# Editing a minibinder against catabolic 3-dehydroquinase 1

The starting design was a 94-residue minibinder that could not be placed with confidence on its target, catabolic 3-dehydroquinase 1. Every structure and binding outcome described here was computed rather than measured.

Target sequence: MGKSILLINGPNLNLLGTREPQIYGSTTLADVEASCKAHAESLGATLATFQSNHEGAIIDRIQAARGNVDGIVINPGAFTHTSVAIRDALLGVGIPFIELHVSNVHAREPWRHHSYFSDKAAGIIVGLGVYGYKVAVEHVALNFKERAIL

Starting binder sequence: GDDDDDRPIILLFFLDFDDDDDDDDYRSVIAIFRDDDDDDDGYTARLYVVPKDRIGRLGPRLRRLRPERVVRGESLEEAVREGLRLWHEFRRSR

This is the structural model for those sequences.
């Protein structure tokens, strides 16, 4: 039985590929999700995807993953800098996760430098554009341990 | 010019999961720098091993620190892949 991976995208990431294509290219979130699903499958894993602009919906999705998911890849968007609630949900389910950002948040405004997730994330990827998603999914598929099934 | 101009363009943090071994928790960091030579496009990936609690404060100083490994790529994707290869080799050598 292969690993089960959950990819979560926070607010406004549904706009990926449709804004500022000169900076981020034309690859949409749907394109990213399809590519990552195919890549996970090629590595013997499965990928479920979820995007929401609503903090509570993200929390509920994380809770629903308890016992069913071996690793989470999360791009929390702006919730990176504000959401203790999502942080607590990730810690509460005990699923290891990769924190991901399309841009290099450390080259931006000082308030973007703080993350409620980075101190507990298994890995952090910033600044690779959409390629970061593939790197994160591959890392989970190849290196995370399968969950204990009791 | 300034030390702030030497910041890497990309940081990849690879955090180990094991927090219970010793008090000396370390993280592997791949920092990608653009090689801004006059006529050449290229990227340098540097592998660092840094204390866990210093990661957020190292960005401005990474160019000045001695890396464990260095590799070049002619494209960003190549530099990332070569950096990941260095990290895997470094982990096996430990």
């Amino acid at each position: 039985m292969g690993k089960s991976i959950l990819l979560i995208n926070g607010p406004n990431l549904n706009l990926l590929g449709t804004r500022e294509p000169q900076i981020y290219g034309s690859t949409t979130l749907a394109d990213v999700e399809a590519s990552c699903k195919a890549h996970a499958e090629s590595l013997g894993a499965t990928l479920a995807t979820f995007q929401s602009n609503h903090e509570g919906a993200i929390i509920d999705r994380i809770q629903a993953a308890r016992g069913n998911v071996d690793g989470i890849v999360i791009n929390p968007g702006a919730f990176t800098h504000t959401s203790v609630a999502i942080r607590d949900a990730l810690l509460g389910v005990g699923i290891p996760f990769i924190e991901l950002h399309v841009s290099n948040v450390h080259a931006r405004e000082p308030w973007r430098h703080h993350s409620y997730f980075s101190d507990k994330a298994a890995g952090i990827i910033v600044g690779l554009g959409v390629y970061g998603y593939k790197v994160a999914v591959e890392h989970v598929a190849l290196n995370f341990k399968e969950r204990a099934i009791l | 010019g300034d030390d702030d101009d030497d910041r890497p363009i990309i940081l990849l943090f690879f955090l180990d999961f094991d927090d219970d071994d010793d008090d000396d928790d370390y993280r592997s960091v791949i920092a990608i720098f653009r090689d801004d030579d006059d006529d050449d496009d290229g990227y340098t990936a540097r592998l660092y091993v840094v204390p866990k609690d210093r990661i957020g404060r190292l960005g401005p100083r990474l160019r000045r620190l001695r890396p464990e490994r260095v590799v070049r790529g002619e494209s960003l994707e190549e530099a990332v892949r070569e950096g990941l290869r260095l990290w895997h080799e470094f982990r096996r050598s430990r």

Each round edited the template, the best binder up to that point.

## The first strand and surrounding positions

Round 1 combined F13W/L15Q in the first strand with R81M in the second helix; none of the original residues had assignable contacts. Predicted binding was essentially unchanged, and the starting design remained the template. Trp13 and Gln15 formed backbone hydrogen bonds with target Ile124 and Ala122, respectively, and Met81 lay against target Glu138, without evident benefit.

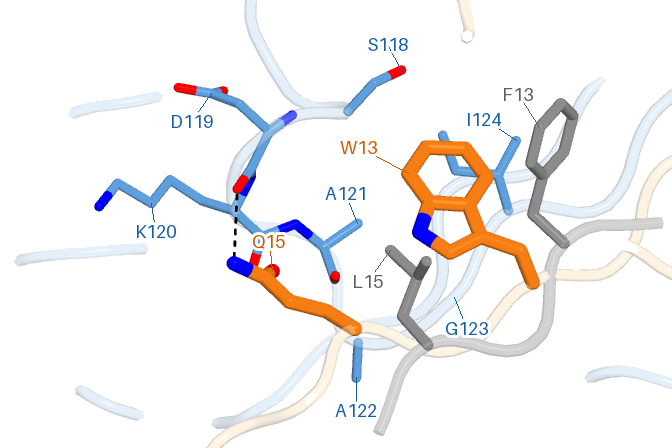
F13W/L15Q near target Ser118 to Ile124, with old side chains in gray, new ones in orange and target residues in blue. These views use one predicted model apiece and draw its polar contacts as dashes; a bond that most other predictions lack is treated as absent in the text.

Round 2 applied P8L/L11Y/I55V/G59I to a loop, the first strand and the first helix, again without known prior contacts. The set was predicted to improve binding and became the template. Ile59 packed against target His106, Tyr11 grazed target Ile124 to Val126, and Leu8 and Val55 made no lasting contact. Replacing glycine may have steadied the helix, but no edit was tested alone.

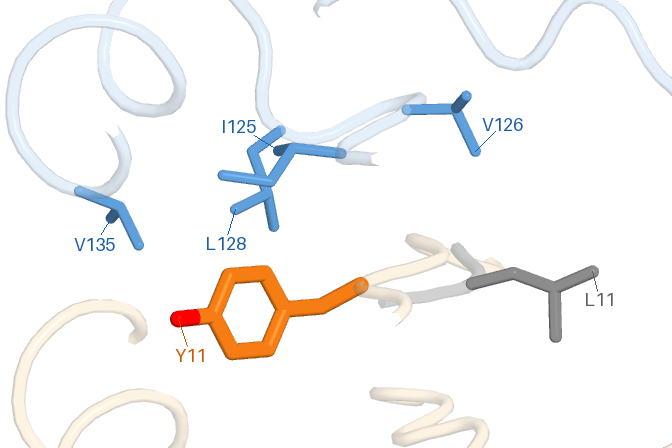
L11Y with target Ile125, Val126, Leu128 and Val135.

Round 3 introduced I9V/F13Y/R27Q/E77I. Ile9 had no regular partner, Phe13 brushed target Gly123 and Ile124, Arg27 in the second strand hydrogen-bonded to the backbone of target Asp119, and Glu77 in the second helix rested on target Tyr131. The edits were predicted to impair binding severely and were dropped. No reliable pose remained, possibly in part because glutamine lacks arginine's reach and charge.

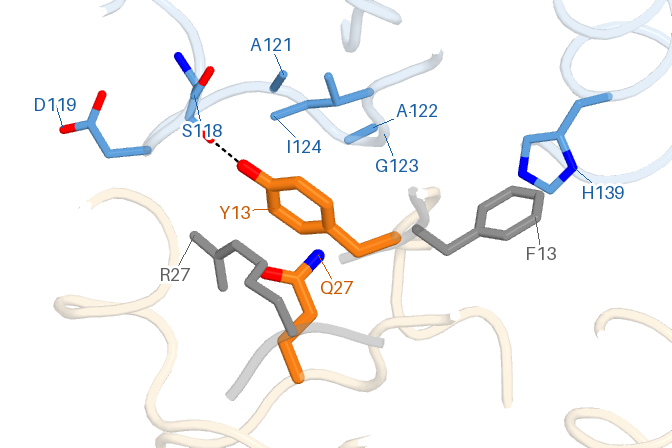
F13Y/R27Q near target Ser118, Asp119 and Ala121 to Ile124.

In round 4, F14Q/R27K/L76F/E77I altered Arg27 and Glu77 again, along with Phe14, which packed on target Gly123, and Leu76, which skimmed target Leu128. Predicted binding weakened sharply, so the template stood. The binder's placement became uncertain. This round and the previous one shared E77I and the loss of Arg27, making both suspect without isolating either.

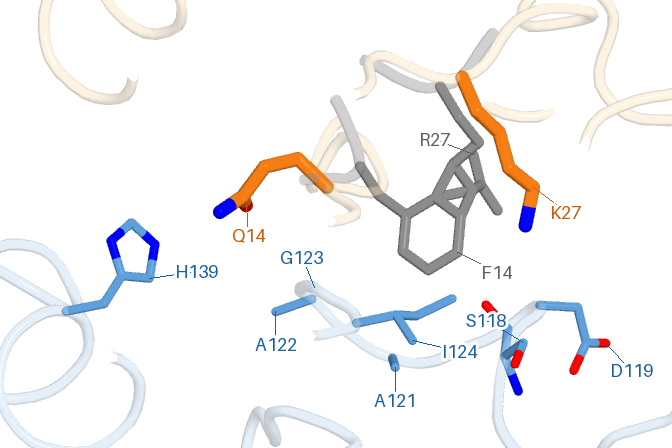
F14Q/R27K near target Ser118, Asp119 and Ala121 to Ile124.

Round 5 tested Y11H alone, at a tyrosine only loosely touching target Ile124 to Val126. It was predicted to leave binding about the same and was not retained. His11 packed on target Leu128, apparently trading one modest contact for another.

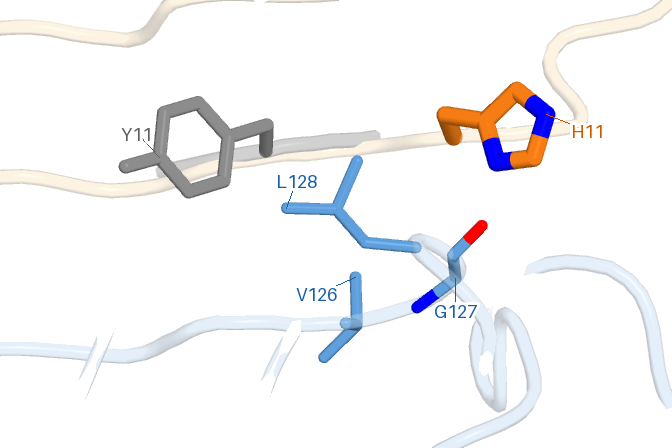
Y11H with target Val126, Gly127 and Leu128, the old binder overlaid on the new pose.

Round 6 made F13K/L76W/H88Q. The old residues lightly touched the target: Phe13 at Gly123 and Ile124, Leu76 at Leu128, and His88 at Asn143. A large impairment of binding was predicted, and the set was discarded. The model no longer settled on a pose. A charge beside a nonpolar surface, or tryptophan's bulk in the helix, could have contributed.

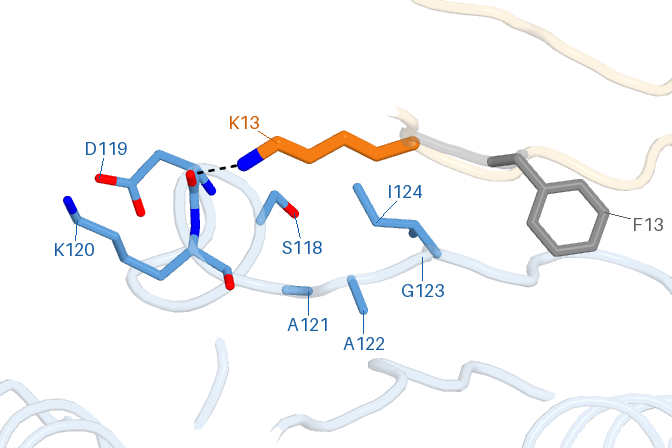
F13K near target Ser118 to Ile124.

Round 7 comprised F14Y/K52S/V80I. Phe14 lay on target Gly123, loop residue Lys52 packed on target Asp119 and hydrogen-bonded to its backbone, and helical Val80 sat against target Leu128, Tyr131 and Val135. These edits were predicted to weaken binding greatly and were rejected. No dependable pose emerged. Serine was probably too short to replace the lysine, and isoleucine may have crowded the helix contact.

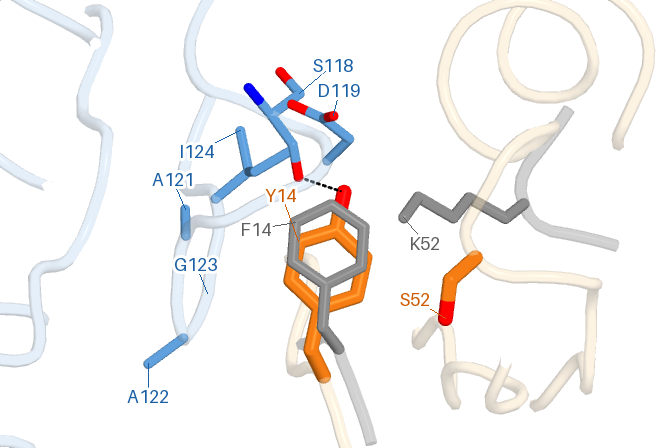
F14Y/K52S near target Ser118, Asp119 and Ala121 to Ile124.

## The loop leading into the first strand

Round 8 shortened Ile10, which grazed target Val126 to Leu128, through I10V. No appreciable change in binding was predicted, and the template was kept. Val10 packed on target Leu128, and binder Arg81 gained a salt bridge with target Glu138. These additions were seemingly not enough to matter.

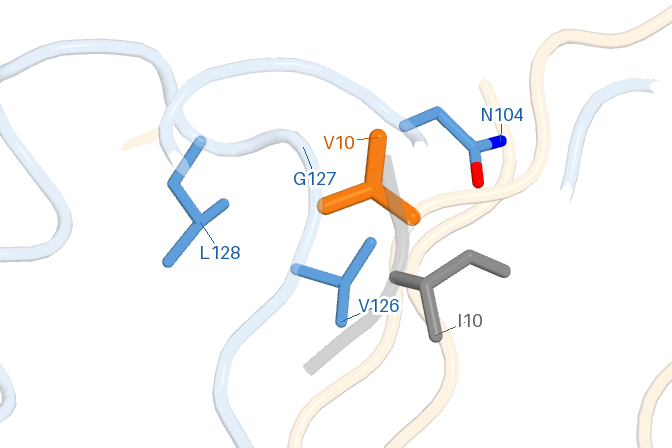
I10V with target Asn104 and Val126 to Leu128.

Round 9 brought together I9F/F14N/V80L. Ile9 lacked a steady contact, Phe14 covered target Gly123, and Val80 met target Leu128, Tyr131 and Val135. The combination was predicted to impair binding and was set aside. In a shifted pose, Phe9 packed on target Asn104 and made a backbone hydrogen bond with target Val126. However, Asn14 disengaged and Leu80 lost target Leu128, so lost packing may have outweighed the gains.

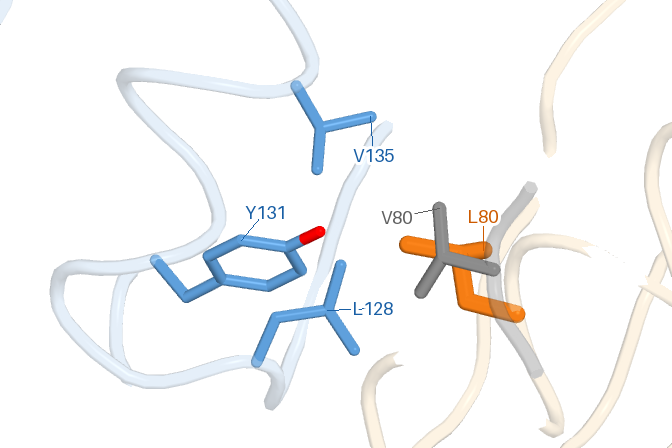
V80L with target Leu128, Tyr131 and Val135.

In round 10, the edits were I10L/Y11R/S75D/W87F. Ile10 and Tyr11 lay loosely along the target between Ile124 and Leu128, Ser75 had no steady partner, and Trp87 in the second helix packed on target His139. Binding was predicted to weaken, leaving the template in place. The binder moved, Leu10 and Arg11 made only glancing contacts, and neither Asp75 nor Phe87 engaged the target. The smaller ring at position 87 may have been unable to reach the histidine.

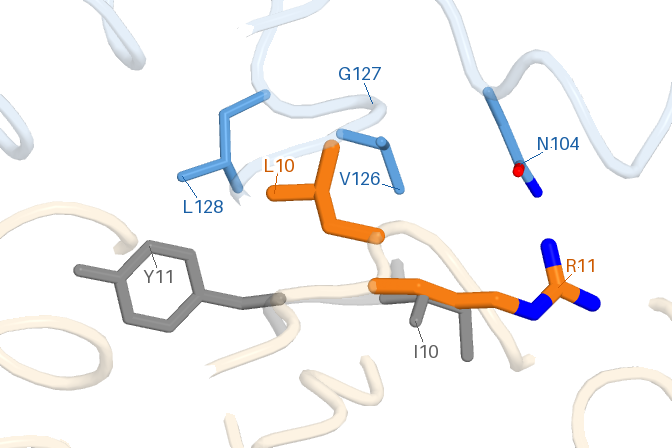
Y11R/I10L with target Asn104 and Val126 to Leu128, the old binder overlaid on the new pose.

Round 11 placed a charge in the loop with I10D, replacing the isoleucine that brushed target Val126 to Leu128. This edit was predicted to strengthen binding and was carried forward. The pose shifted, Asp10 merely grazed target Gly127, and binder Arg81 formed a salt bridge with target Glu138. That bridge had also appeared with I10V, without benefit, so repositioning of the binder seemed the likelier cause.

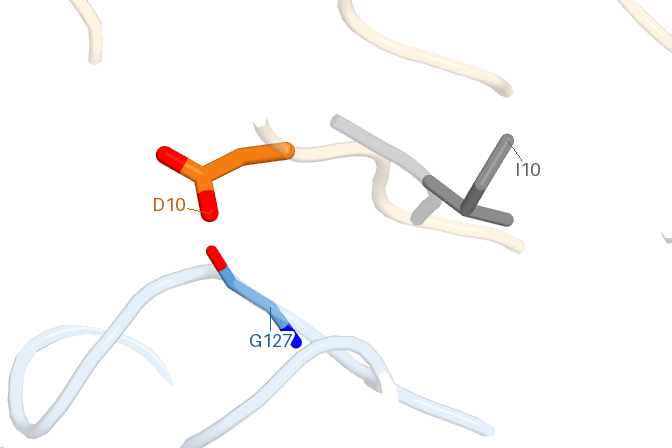
I10D beside target Gly127, the old binder overlaid on the new pose.

## The second helix and the adjoining strands

Round 12 examined E77Y, where glutamate packed on target Tyr131. The edit was predicted to impair binding and was not kept. Tyr77 packed on the same residue, so the contacts did not explain the loss.

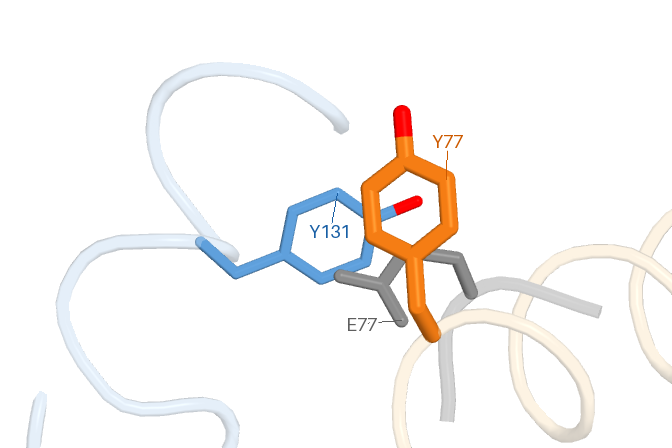
E77Y with target Tyr131.

Round 13 introduced F13M/R27S/L84K. In this template, Phe13 packed on target Ile124 and Val126, Arg27 hydrogen-bonded to the backbone of target Ser118, and Leu84 skimmed target Val135. Weaker binding was predicted, and the edits were abandoned. Met13 only brushed target Ile124 and Ile125, Ser27 lost contact, and Lys84 grazed target Glu138 and His139. The salt bridge from binder Arg81 also disappeared, suggesting a general loosening.

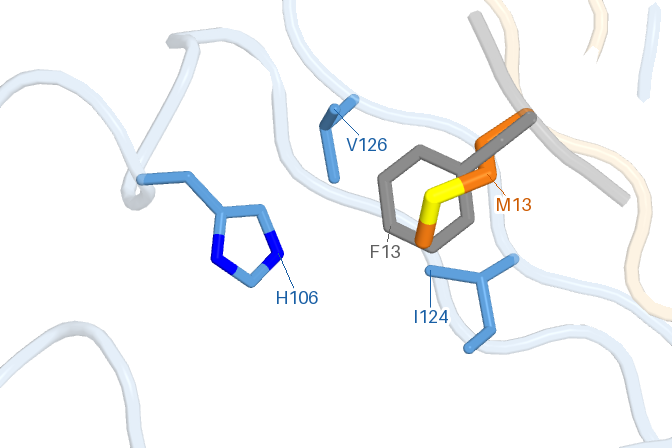
F13M with target His106, Ile124 and Val126.

## The length of the first strand

Round 14 made L12M/F13A/F14P/F17L. All four old residues packed on the target: Leu12 on Ile125 and Leu128, Phe13 on Ile124 and Val126, Phe14 on Ile125 and His139, and Phe17 on Lys120 to Ala122. The set was predicted to weaken binding and was dropped. The pose shifted, leaving faint contacts at positions 12 to 14 and Leu17 on target Ala122. Binder Arg27 gained packing on target Ile124, while binder Val80 lost target Leu128. Alanine offers little surface and proline lacks a backbone NH, so both probably suited this strand poorly.

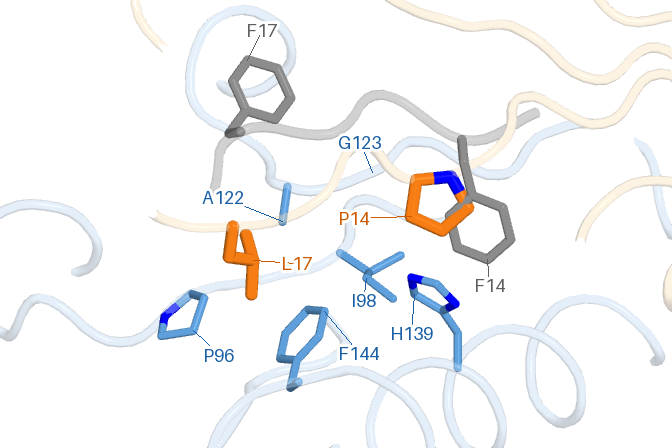
F17L/F14P near target Ala122, Gly123, His139 and Phe144, the old binder overlaid on the new pose.

Round 15 applied F13L/F14M/L15F. Phe13 lay on target Ile124 and Val126, Phe14 on target Ile125 and His139, and Leu15 on target Ile124. These edits were predicted to improve binding greatly and became the new template. Leu13 packed on target Leu128, Phe15 took over target His139, and Met14 both packed on target Ile124 and formed a backbone hydrogen bond with it. Binder Asp16 replaced Phe17 against target Ala122. The exchange of partners suggested that the strand had slipped into a better register, although no single edit could be credited.

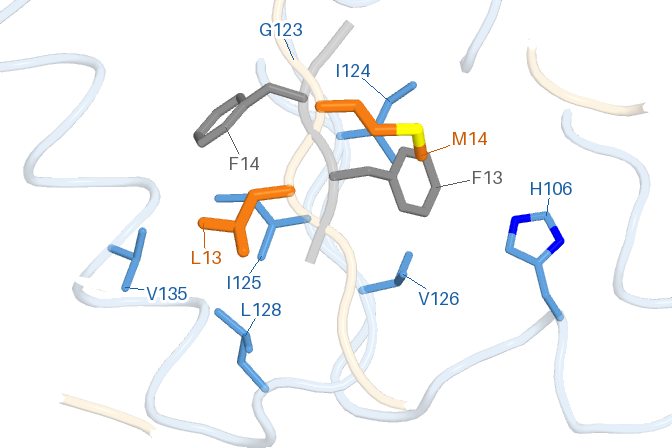
F14M/F13L with target Gly123 to Val126, Leu128 and Val135.

Round 16 combined Y11H/D24A/V71A. Tyr11 packed on target Gly127 and Leu128, whereas Asp24 in a loop and Val71 in the fourth strand had no steady target contacts. The edits were predicted to strengthen binding and were retained. His11 hydrogen-bonded to the backbone of target Gly127, and binder Arg81 gained a hydrogen bond to target Tyr131; neither alanine engaged the target. Because Y11H alone had been neutral in round 5, the gain may have depended on the rearranged strand or on the alanines.

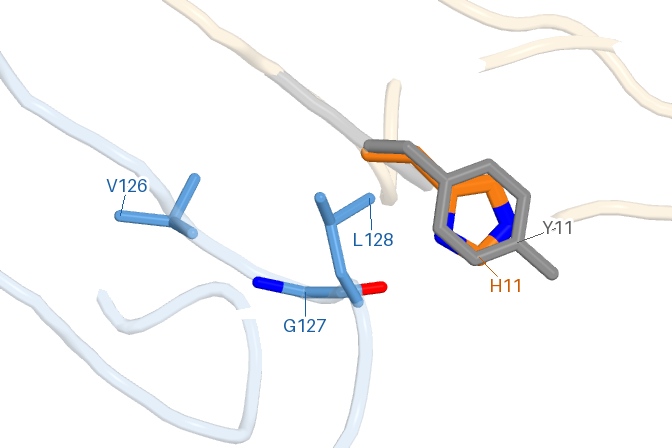
Y11H with target Val126, Gly127 and Leu128.

## What the predictions favor at this site

The best design came from round 16 and carried P8L/I10D/L11H/F13L/F14M/L15F/D24A/I55V/G59I/V71A relative to the start. Its interface was modelled with confidence, and its predicted binding was far stronger than that of the starting design.

Final binder sequence: GDDDDDRLIDHLLMFDFDDDDDDADYRSVIAIFRDDDDDDDGYTARLYVVPKDRVGRLIPRLRRLRPERVARGESLEEAVREGLRLWHEFRRSR

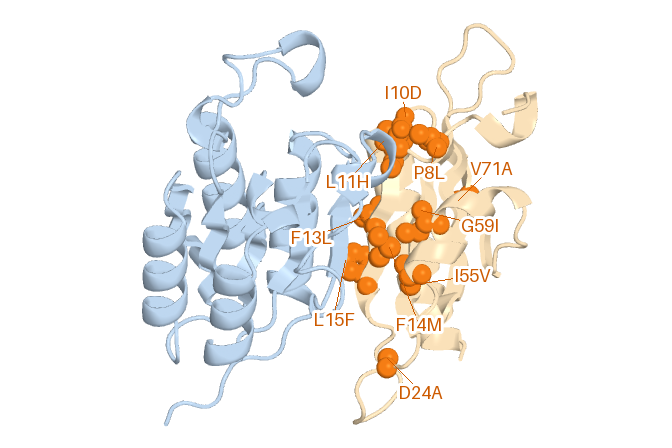
The whole final complex, with the target in pale blue, the binder in pale orange and side chains that differ from the start as orange spheres.

The predictions favored a binder strand paired with the target's own, with backbone hydrogen bonds from binder Leu12, Met14 and Asp16 to target Val126, Ile124 and Ala122, respectively. Nonpolar side chains suited the middle of this strand, with Leu13 on target Ile125 and Leu128, and aromatic Phe15 on target Ile125 and His139. Polar side chains secured the edges: binder His11 reached the backbone of target Gly127, and binder Arg27 that of target Ser118 and Ala121. In the preceding loop, aspartate was preferred at position 10 despite making little contact.

The binder's second helix supplied the other main surface. Leu76 and compact Val80 covered target Leu128, with Val80 also meeting target Tyr131 and Val135. Binder Glu77 rested on target Tyr131, positively charged Arg81 engaged target Tyr131 and Glu138, and the large ring of Trp87 packed on target His139.

The predictions disfavored tyrosine at binder position 77. Less certainly, since these edits came in groups, they argued against replacing Arg27, enlarging Leu76 or Val80, shrinking Trp87, or putting lysine or alanine at position 13 and polar residues or proline at position 14.